# Mutating a nanobody against a Granulicella XRE-family regulator

The target, a Granulicella transcriptional regulator with an XRE-family helix-turn-helix domain (possibly just part of the protein): MNDLRKRNSHAKPHQDVSTRFGQRIKELRTQRNLTQVGMAREFGINRSYISQLERGRKSVSLNTIEILALGLKLSIAELLSGI

The starting binder, a nanobody: QVQLVESGGGSVQAGGSLRLSCAASGNADSLSLMGWFRQGPGKEREGVASIIRPFGKTYYTDSVKGRFTISQDNAKNTIYLQMNSLKPEDTAMYFCAGAEEIDLDGTFGSGFDYWGRGTQVTVSS

On the target, the site combines helical residues, including F43, Y49, E66, I67 and L70, with loop residues G44, I45, N46 and K58. The binder meets the helices with CDR2, while CDR3 lies along the G44–N46 loop and reaches Y49, K58 and T64. Numbering is sequential along each chain, without an antibody scheme.

All structures and outcomes here are model predictions, not experimental results. Each step mutates the best design so far and is compared with it; mutations are dropped unless said to carry forward.

## Step 1: E101A+D105T

Binder E101 hydrogen-bonds to target N46, while D105 rests on target Y49 and forms a salt bridge with target K58. Relative to the starting design, this pair makes a poorer predicted binder. No reliable pose emerges, but removing two polar anchors together is a plausible cause.

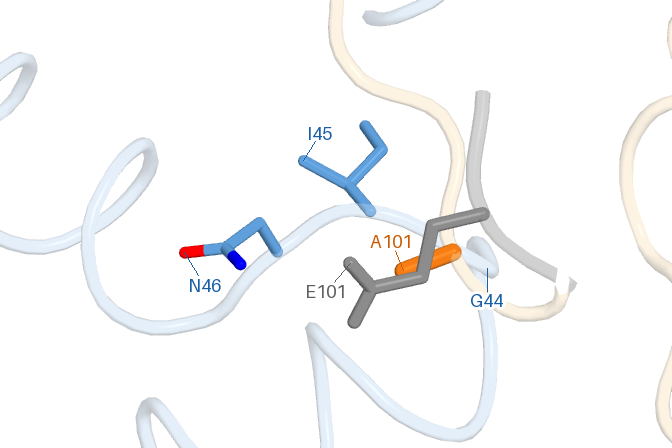
E101A beside target G44, I45 and N46, with the old side chain gray, the new one orange and target residues blue. Throughout, dashed lines are the polar contacts of just the one model drawn; the text goes by what most predictions agree on, which may be fewer bonds.

## Step 2: F55Y+D105S

Binder F55 lies against target F43, L70 and G71, and D105 pairs with target K58. There is reason to expect weaker binding. The pose is again uncertain. Serine cannot form the salt bridge, and tyrosine's hydroxyl may suit the nonpolar patch poorly.

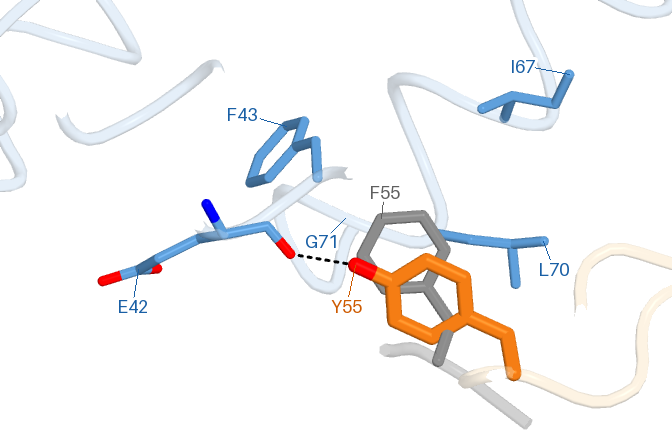
F55Y near target F43, L70 and G71.

## Step 3: P54R+F55V+E100R

Binder P54 grazes target E42 and F43, F55 covers the nonpolar patch, and E100 brushes target G44. The variant is predicted to bind more favorably, and all three mutations carry forward.

R54 hydrogen-bonds to the backbone of target E42, and binder K57 gains contact with target I67. V55 reaches only target L70, and R100 stays peripheral. The new hydrogen bond may offset the lost packing, though no mutation is isolated.

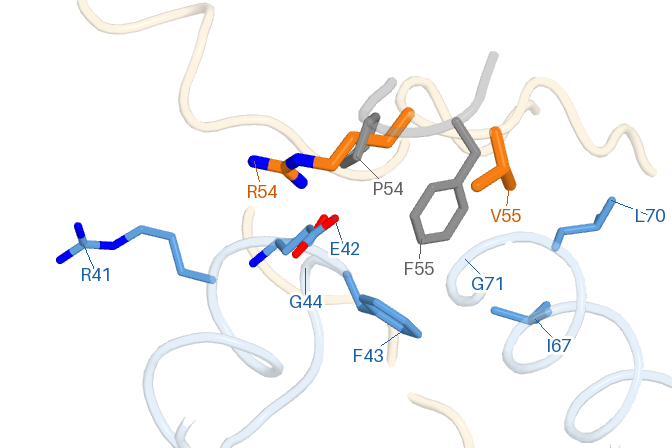
P54R and F55V near target E42, F43 and L70.

## Step 4: I52V+K57R

Binder I52 touches target I67, while K57 lies along target I67 and L70 and forms a salt bridge with target E66. Modeling suggests that the binder loses affinity. Without a trustworthy pose, the cause is unclear: arginine keeps the charge, whereas valine removes a carbon from a hydrophobic contact.

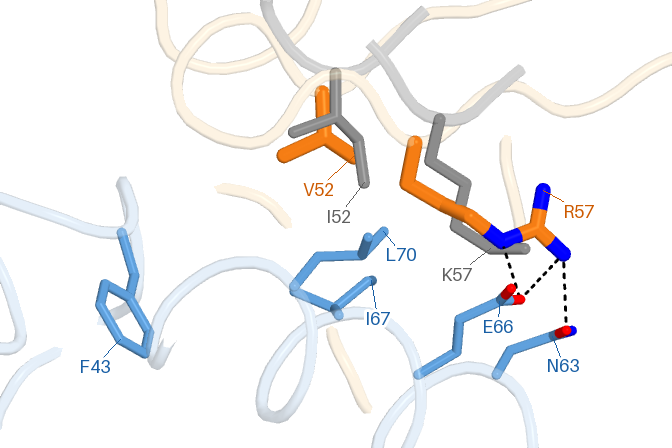
I52V and K57R near target E66, I67 and L70.

## Step 5: V55F+K57R

Binder V55 touches only target L70, and K57 pairs with target E66. This variant is expected to bind more strongly, and both mutations carry forward.

F55 covers target L70 and G71, while R57 keeps the salt bridge. A broad ring probably suits the surface left open by a glycine. Arginine's presence here also casts suspicion on I52V in step 4.

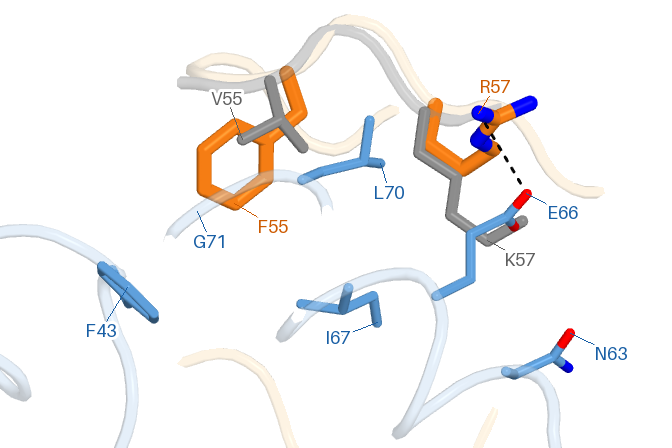
V55F and K57R near target E66, L70 and G71.

## Step 6: E101Q+G109L

Binder E101 touches target I45 and hydrogen-bonds to target N46; G109 has no lasting target contact. The predicted binding call is a gain, and both mutations carry forward.

Q101 keeps the same contacts, and L109 adds none, so contacts do not explain the gain. A neutral amide may be cheaper to shield from water, or leucine may steady CDR3.

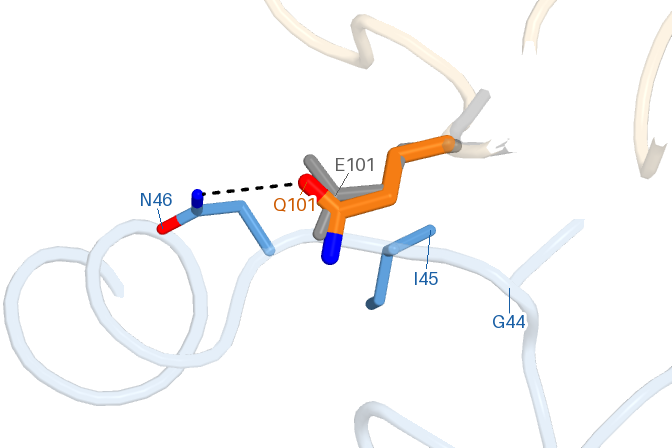
E101Q beside target I45 and N46.

## Step 7: R57K+F108G

Binder R57 pairs with target E66, and F108 presses against target N63 and I67. Relative to the best design so far, the pair makes a poorer predicted binder.

K57 preserves the salt bridge, but G108 leaves the target, and binder F55 loses its current contact with target I67. Lost hydrophobic cover seems the likelier cause.

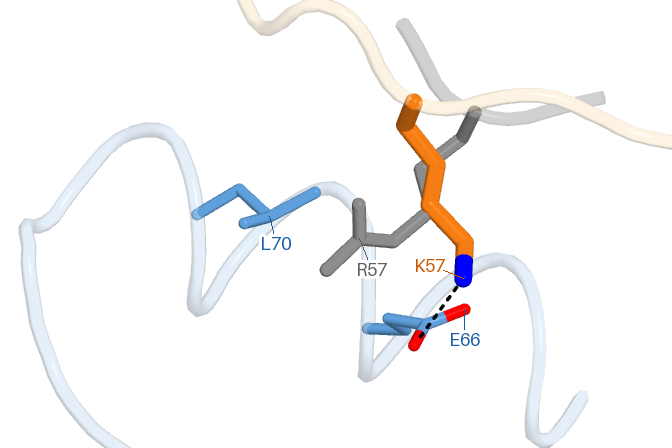
R57K beside target E66 and L70.

## Step 8: R54K+F55T+L104K

Binder R54 hydrogen-bonds to target E42, and F55 covers target I67, L70 and G71. Binder L104 nestles among target I45, Y49, T64 and I67. There is reason to expect much weaker binding.

No dependable pose is found. Burying lysine's charge in a largely hydrophobic pocket would be costly, though losing the ring at 55 may also contribute.

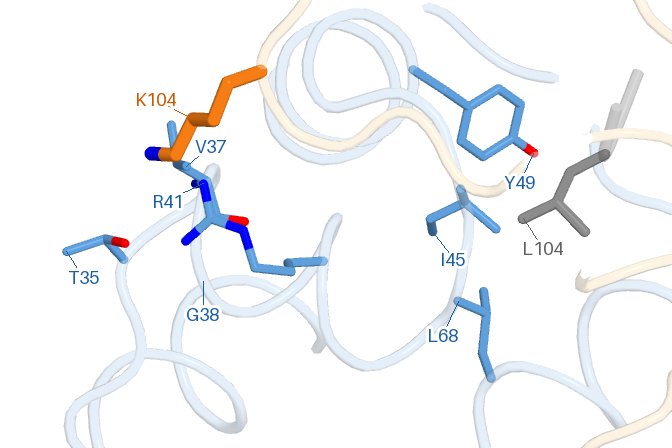
L104K laid onto the earlier design's pose, near target I45, Y49 and L68.

## Step 9: F55L+Y59V

Binder F55 spans target I67, L70 and G71, while Y59 leans on target N63. In the modeled complex, the variant is predicted to bind far less favorably.

L55 retains only target L70, and V59 loses contact. Binder Q101 and F108 also lose their links to target N46 and N63, respectively. A new hydrogen bond from binder D105 to target Y49 apparently cannot compensate for removing both rings.

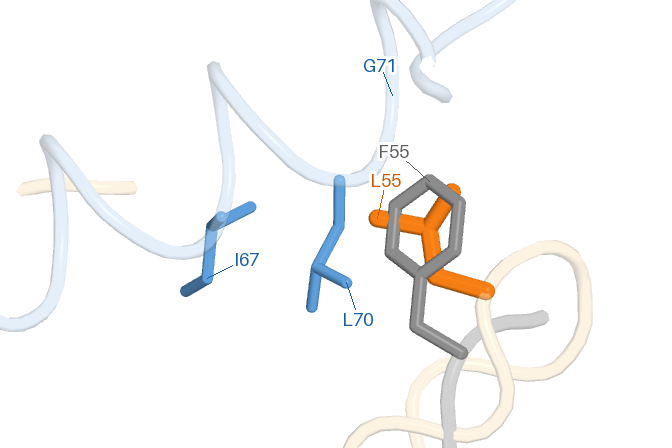
F55L near target I67, L70 and G71.

## Step 10: I52A+F108I

Binder I52 and F108 both touch target I67, and F108 also meets target N63. Modeling suggests a loss of affinity.

A52 only skims target I67, and I108 makes no stable contact. Although binder F55 picks up target F43, uncovering I67 from two sides probably costs more.

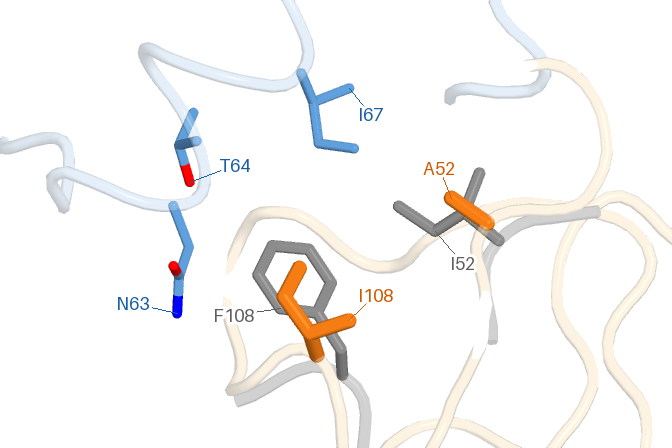
I52A and F108I near target N63 and I67.

## Step 11: S32N+R54E+F55I

Binder S32 grazes target G44, R54 hydrogen-bonds to target E42, and F55 covers the nonpolar patch. This variant is expected to bind much more weakly.

N32 settles against target G44, but E54 disengages and I55 misses target G71. Binder R57 and Q101 lose packing too. Repulsion between E54 and target E42 may compound the loss of the ring.

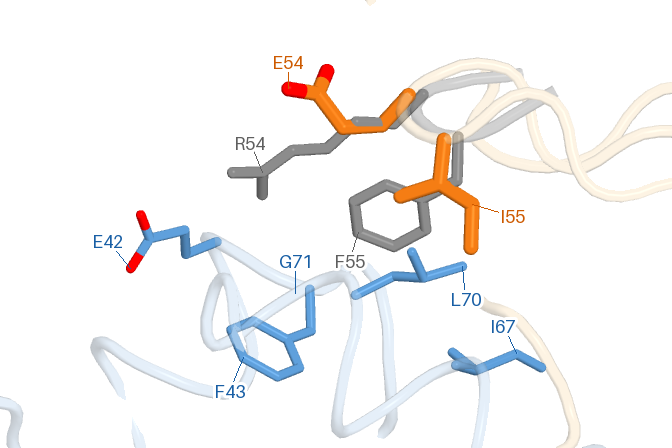
R54E and F55I near target E42, L70 and G71.

## Step 12: I102T+F108L

Binder I102 makes a backbone-to-backbone hydrogen bond with target G44, and F108 touches target N63 and I67. The predicted binding call is a loss.

T102 adds a backbone bond to target N46, and binder S32 and Q101 find new backbone partners. However, Q101 loses its bond to N46, and neither L108 nor binder Y59 holds target N63. The new bonds seemingly fail to replace the old arrangement.

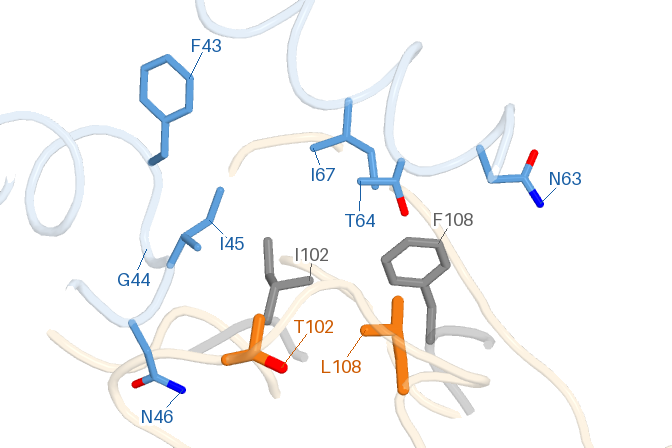
I102T and F108L near target G44, N46, N63 and I67.

## Step 13: R54S+F108L

Binder R54 engages target E42, while F108 meets target N63 and I67. Relative to the best design so far, the pair makes a roughly equivalent predicted binder, and is not kept.

S54 loses contact and binder F55 slips off target I67, which L108 still touches. Arginine at 54 therefore looks dispensable here, and I102T becomes the stronger suspect in step 12.

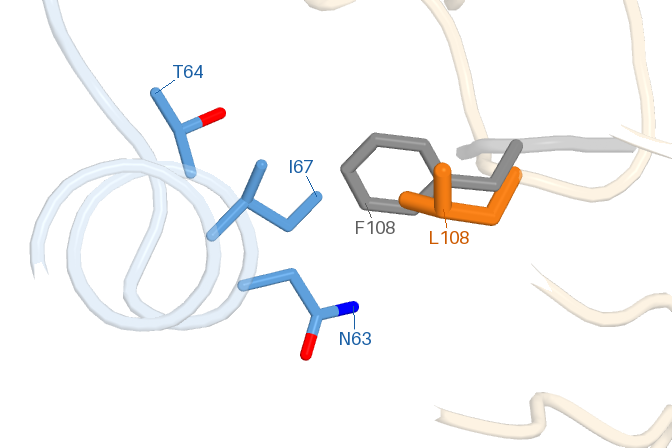
F108L near target N63, T64 and I67.

## Step 14: I102L+L104I

Binder I102 bonds to the backbone of target G44, while L104 fills its pocket and hydrogen-bonds through its backbone to target T64. There is reason to expect weaker binding.

Both positions keep their contacts, with L102 adding target I45 and I104 adding target L68. Binder D105 gains hydrogen bonds, but Q101 loses target I45 and N46, and Y59 loses target N63. Altered side-chain branching may shift the neighboring anchors.

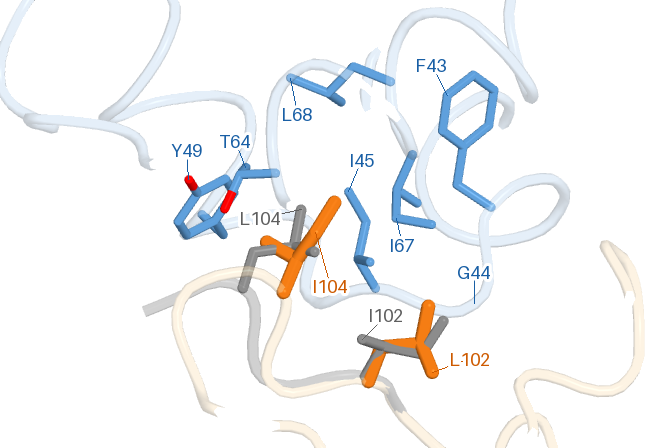
I102L and L104I near target G44, I45, Y49 and L68.

## Step 15: R54Y+F55Y+R100T

Binder R54 engages target E42, F55 covers target I67, L70 and G71, and R100 brushes target G44. The variant's computed binding is far less favorable.

Y54 has no lasting contact, Y55 misses target I67, and T100 stays marginal. Step 13 tolerates similar losses, so contacts alone do not explain this drop. The hydroxyl at 55, shared with step 2, is one suspect.

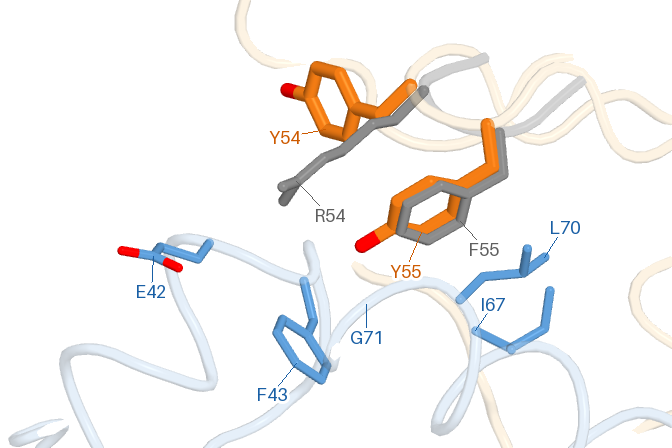
R54Y and F55Y near target E42, I67 and L70.

## Step 16: L33I+R100E+F108L

Binder L33 has no lasting target contact, R100 skims target G44, and F108 touches target N63 and I67. Modeling suggests that the binder gains affinity, and all three mutations carry forward.

L108 keeps both contacts, I33 and E100 add none, and binder F55 loses target I67. Contacts offer no explanation; loop support or overall charge might matter.

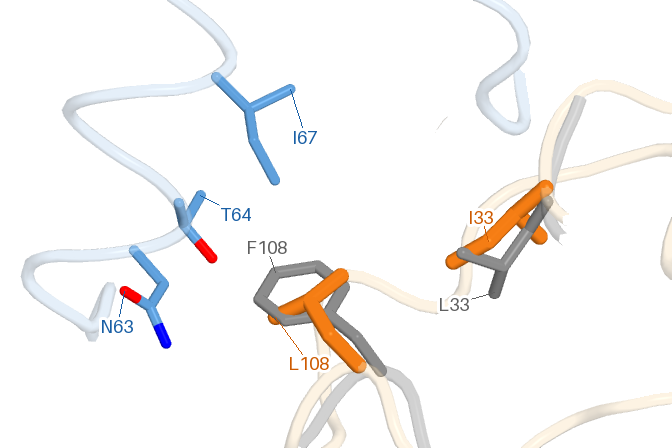
L33I and F108L, with target N63, T64 and I67.

## Step 17: S32A+T58A

Binder S32 lightly touches target G44, and binder T58 has no regular contact. The variant is expected to bind on par with the best design so far, and is not kept.

Both alanines remain peripheral, while binder Y59 gains target I67. Neither removed hydroxyl appears important.

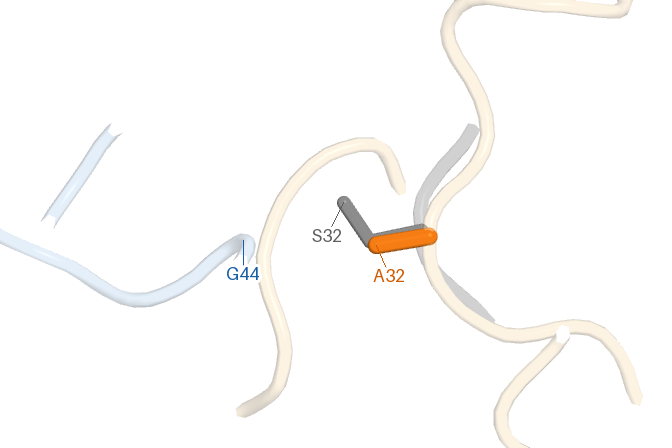
S32A beside target G44.

## Step 18: S32Y+R57Q+D105H

Binder S32 sits near target G44, while R57 and D105 form salt bridges with target E66 and K58, respectively. The predicted binding call is a loss.

Y32 gains contacts with target E42, F43 and G44, but Q57 and H105 replace both salt bridges with hydrogen bonds. Binder Q101 also releases target N46. The extra packing probably cannot repay these polar losses.

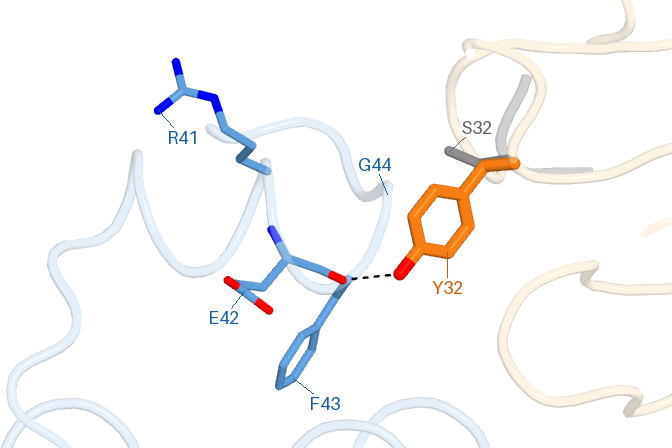
S32Y near target E42, F43 and G44.

## Step 19: S32A+I52V

Binder S32 grazes target G44, and I52 rests against target I67. Relative to the best design so far, the pair makes a much poorer predicted binder.

Both contacts persist, and binder Y59 gains a hydrogen bond to target E66, so contacts do not explain the drop. Since S32A is tolerated in step 17, I52V is the likely cause, perhaps through looser packing.

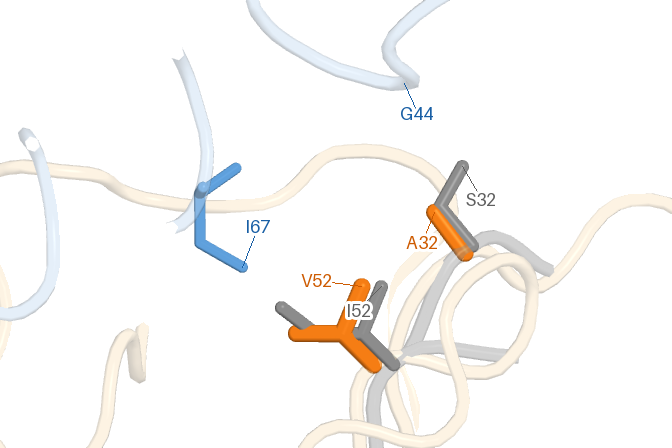
S32A and I52V near target G44 and I67.

## The resulting design

The overall best comes from step 16: QVQLVESGGGSVQAGGSLRLSCAASGNADSLSIMGWFRQGPGKEREGVASIIRRFGRTYYTDSVKGRFTISQDNAKNTIYLQMNSLKPEDTAMYFCAGAEQIDLDGTLLSGFDYWGRGTQVTVSS

It carries L33I+P54R+K57R+E101Q+F108L+G109L, with F55 and E100 restored. Its interface is confidently modeled, with R54 also forming a salt bridge to target E42, and it is predicted to bind far better than the start.

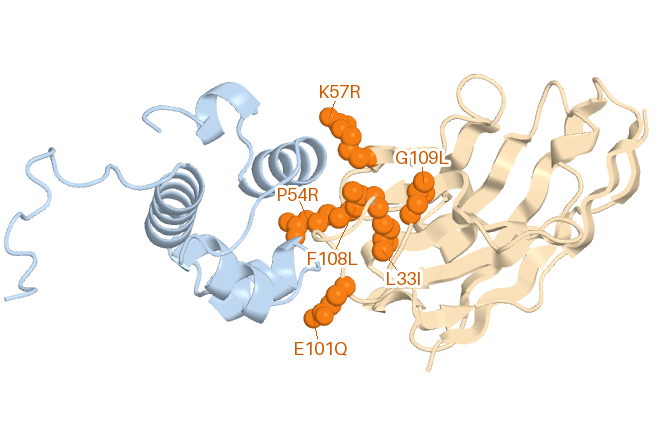
The final complex, with the target pale blue, the binder pale orange and side chains that differ from the start as orange spheres.

## What this target wants

The predictions favor hydrophobic cover over the target's helices: binder I52 and leucine or phenylalanine at 108 on target I67, F55 over target L70 and G71, and Y59 against target N63. Binder L104 suits the pocket formed by target I45, Y49, T64 and I67, with I102 holding the backbone of target G44.

Around this core, they favor a positive residue at binder 57 for target E66, aspartate at 105 for target K58, and glutamine at 101 bonding to target N46. Arginine at 54 suits target E42 but appears replaceable by serine.

Although most evidence comes from combined mutations, the predictions argue against shortening binder I52, replacing F55, putting charge at 104, placing an acid at 54, or trading away the salt bridges at 57 and 105. They give little support to adding contacts at the expense of existing anchors.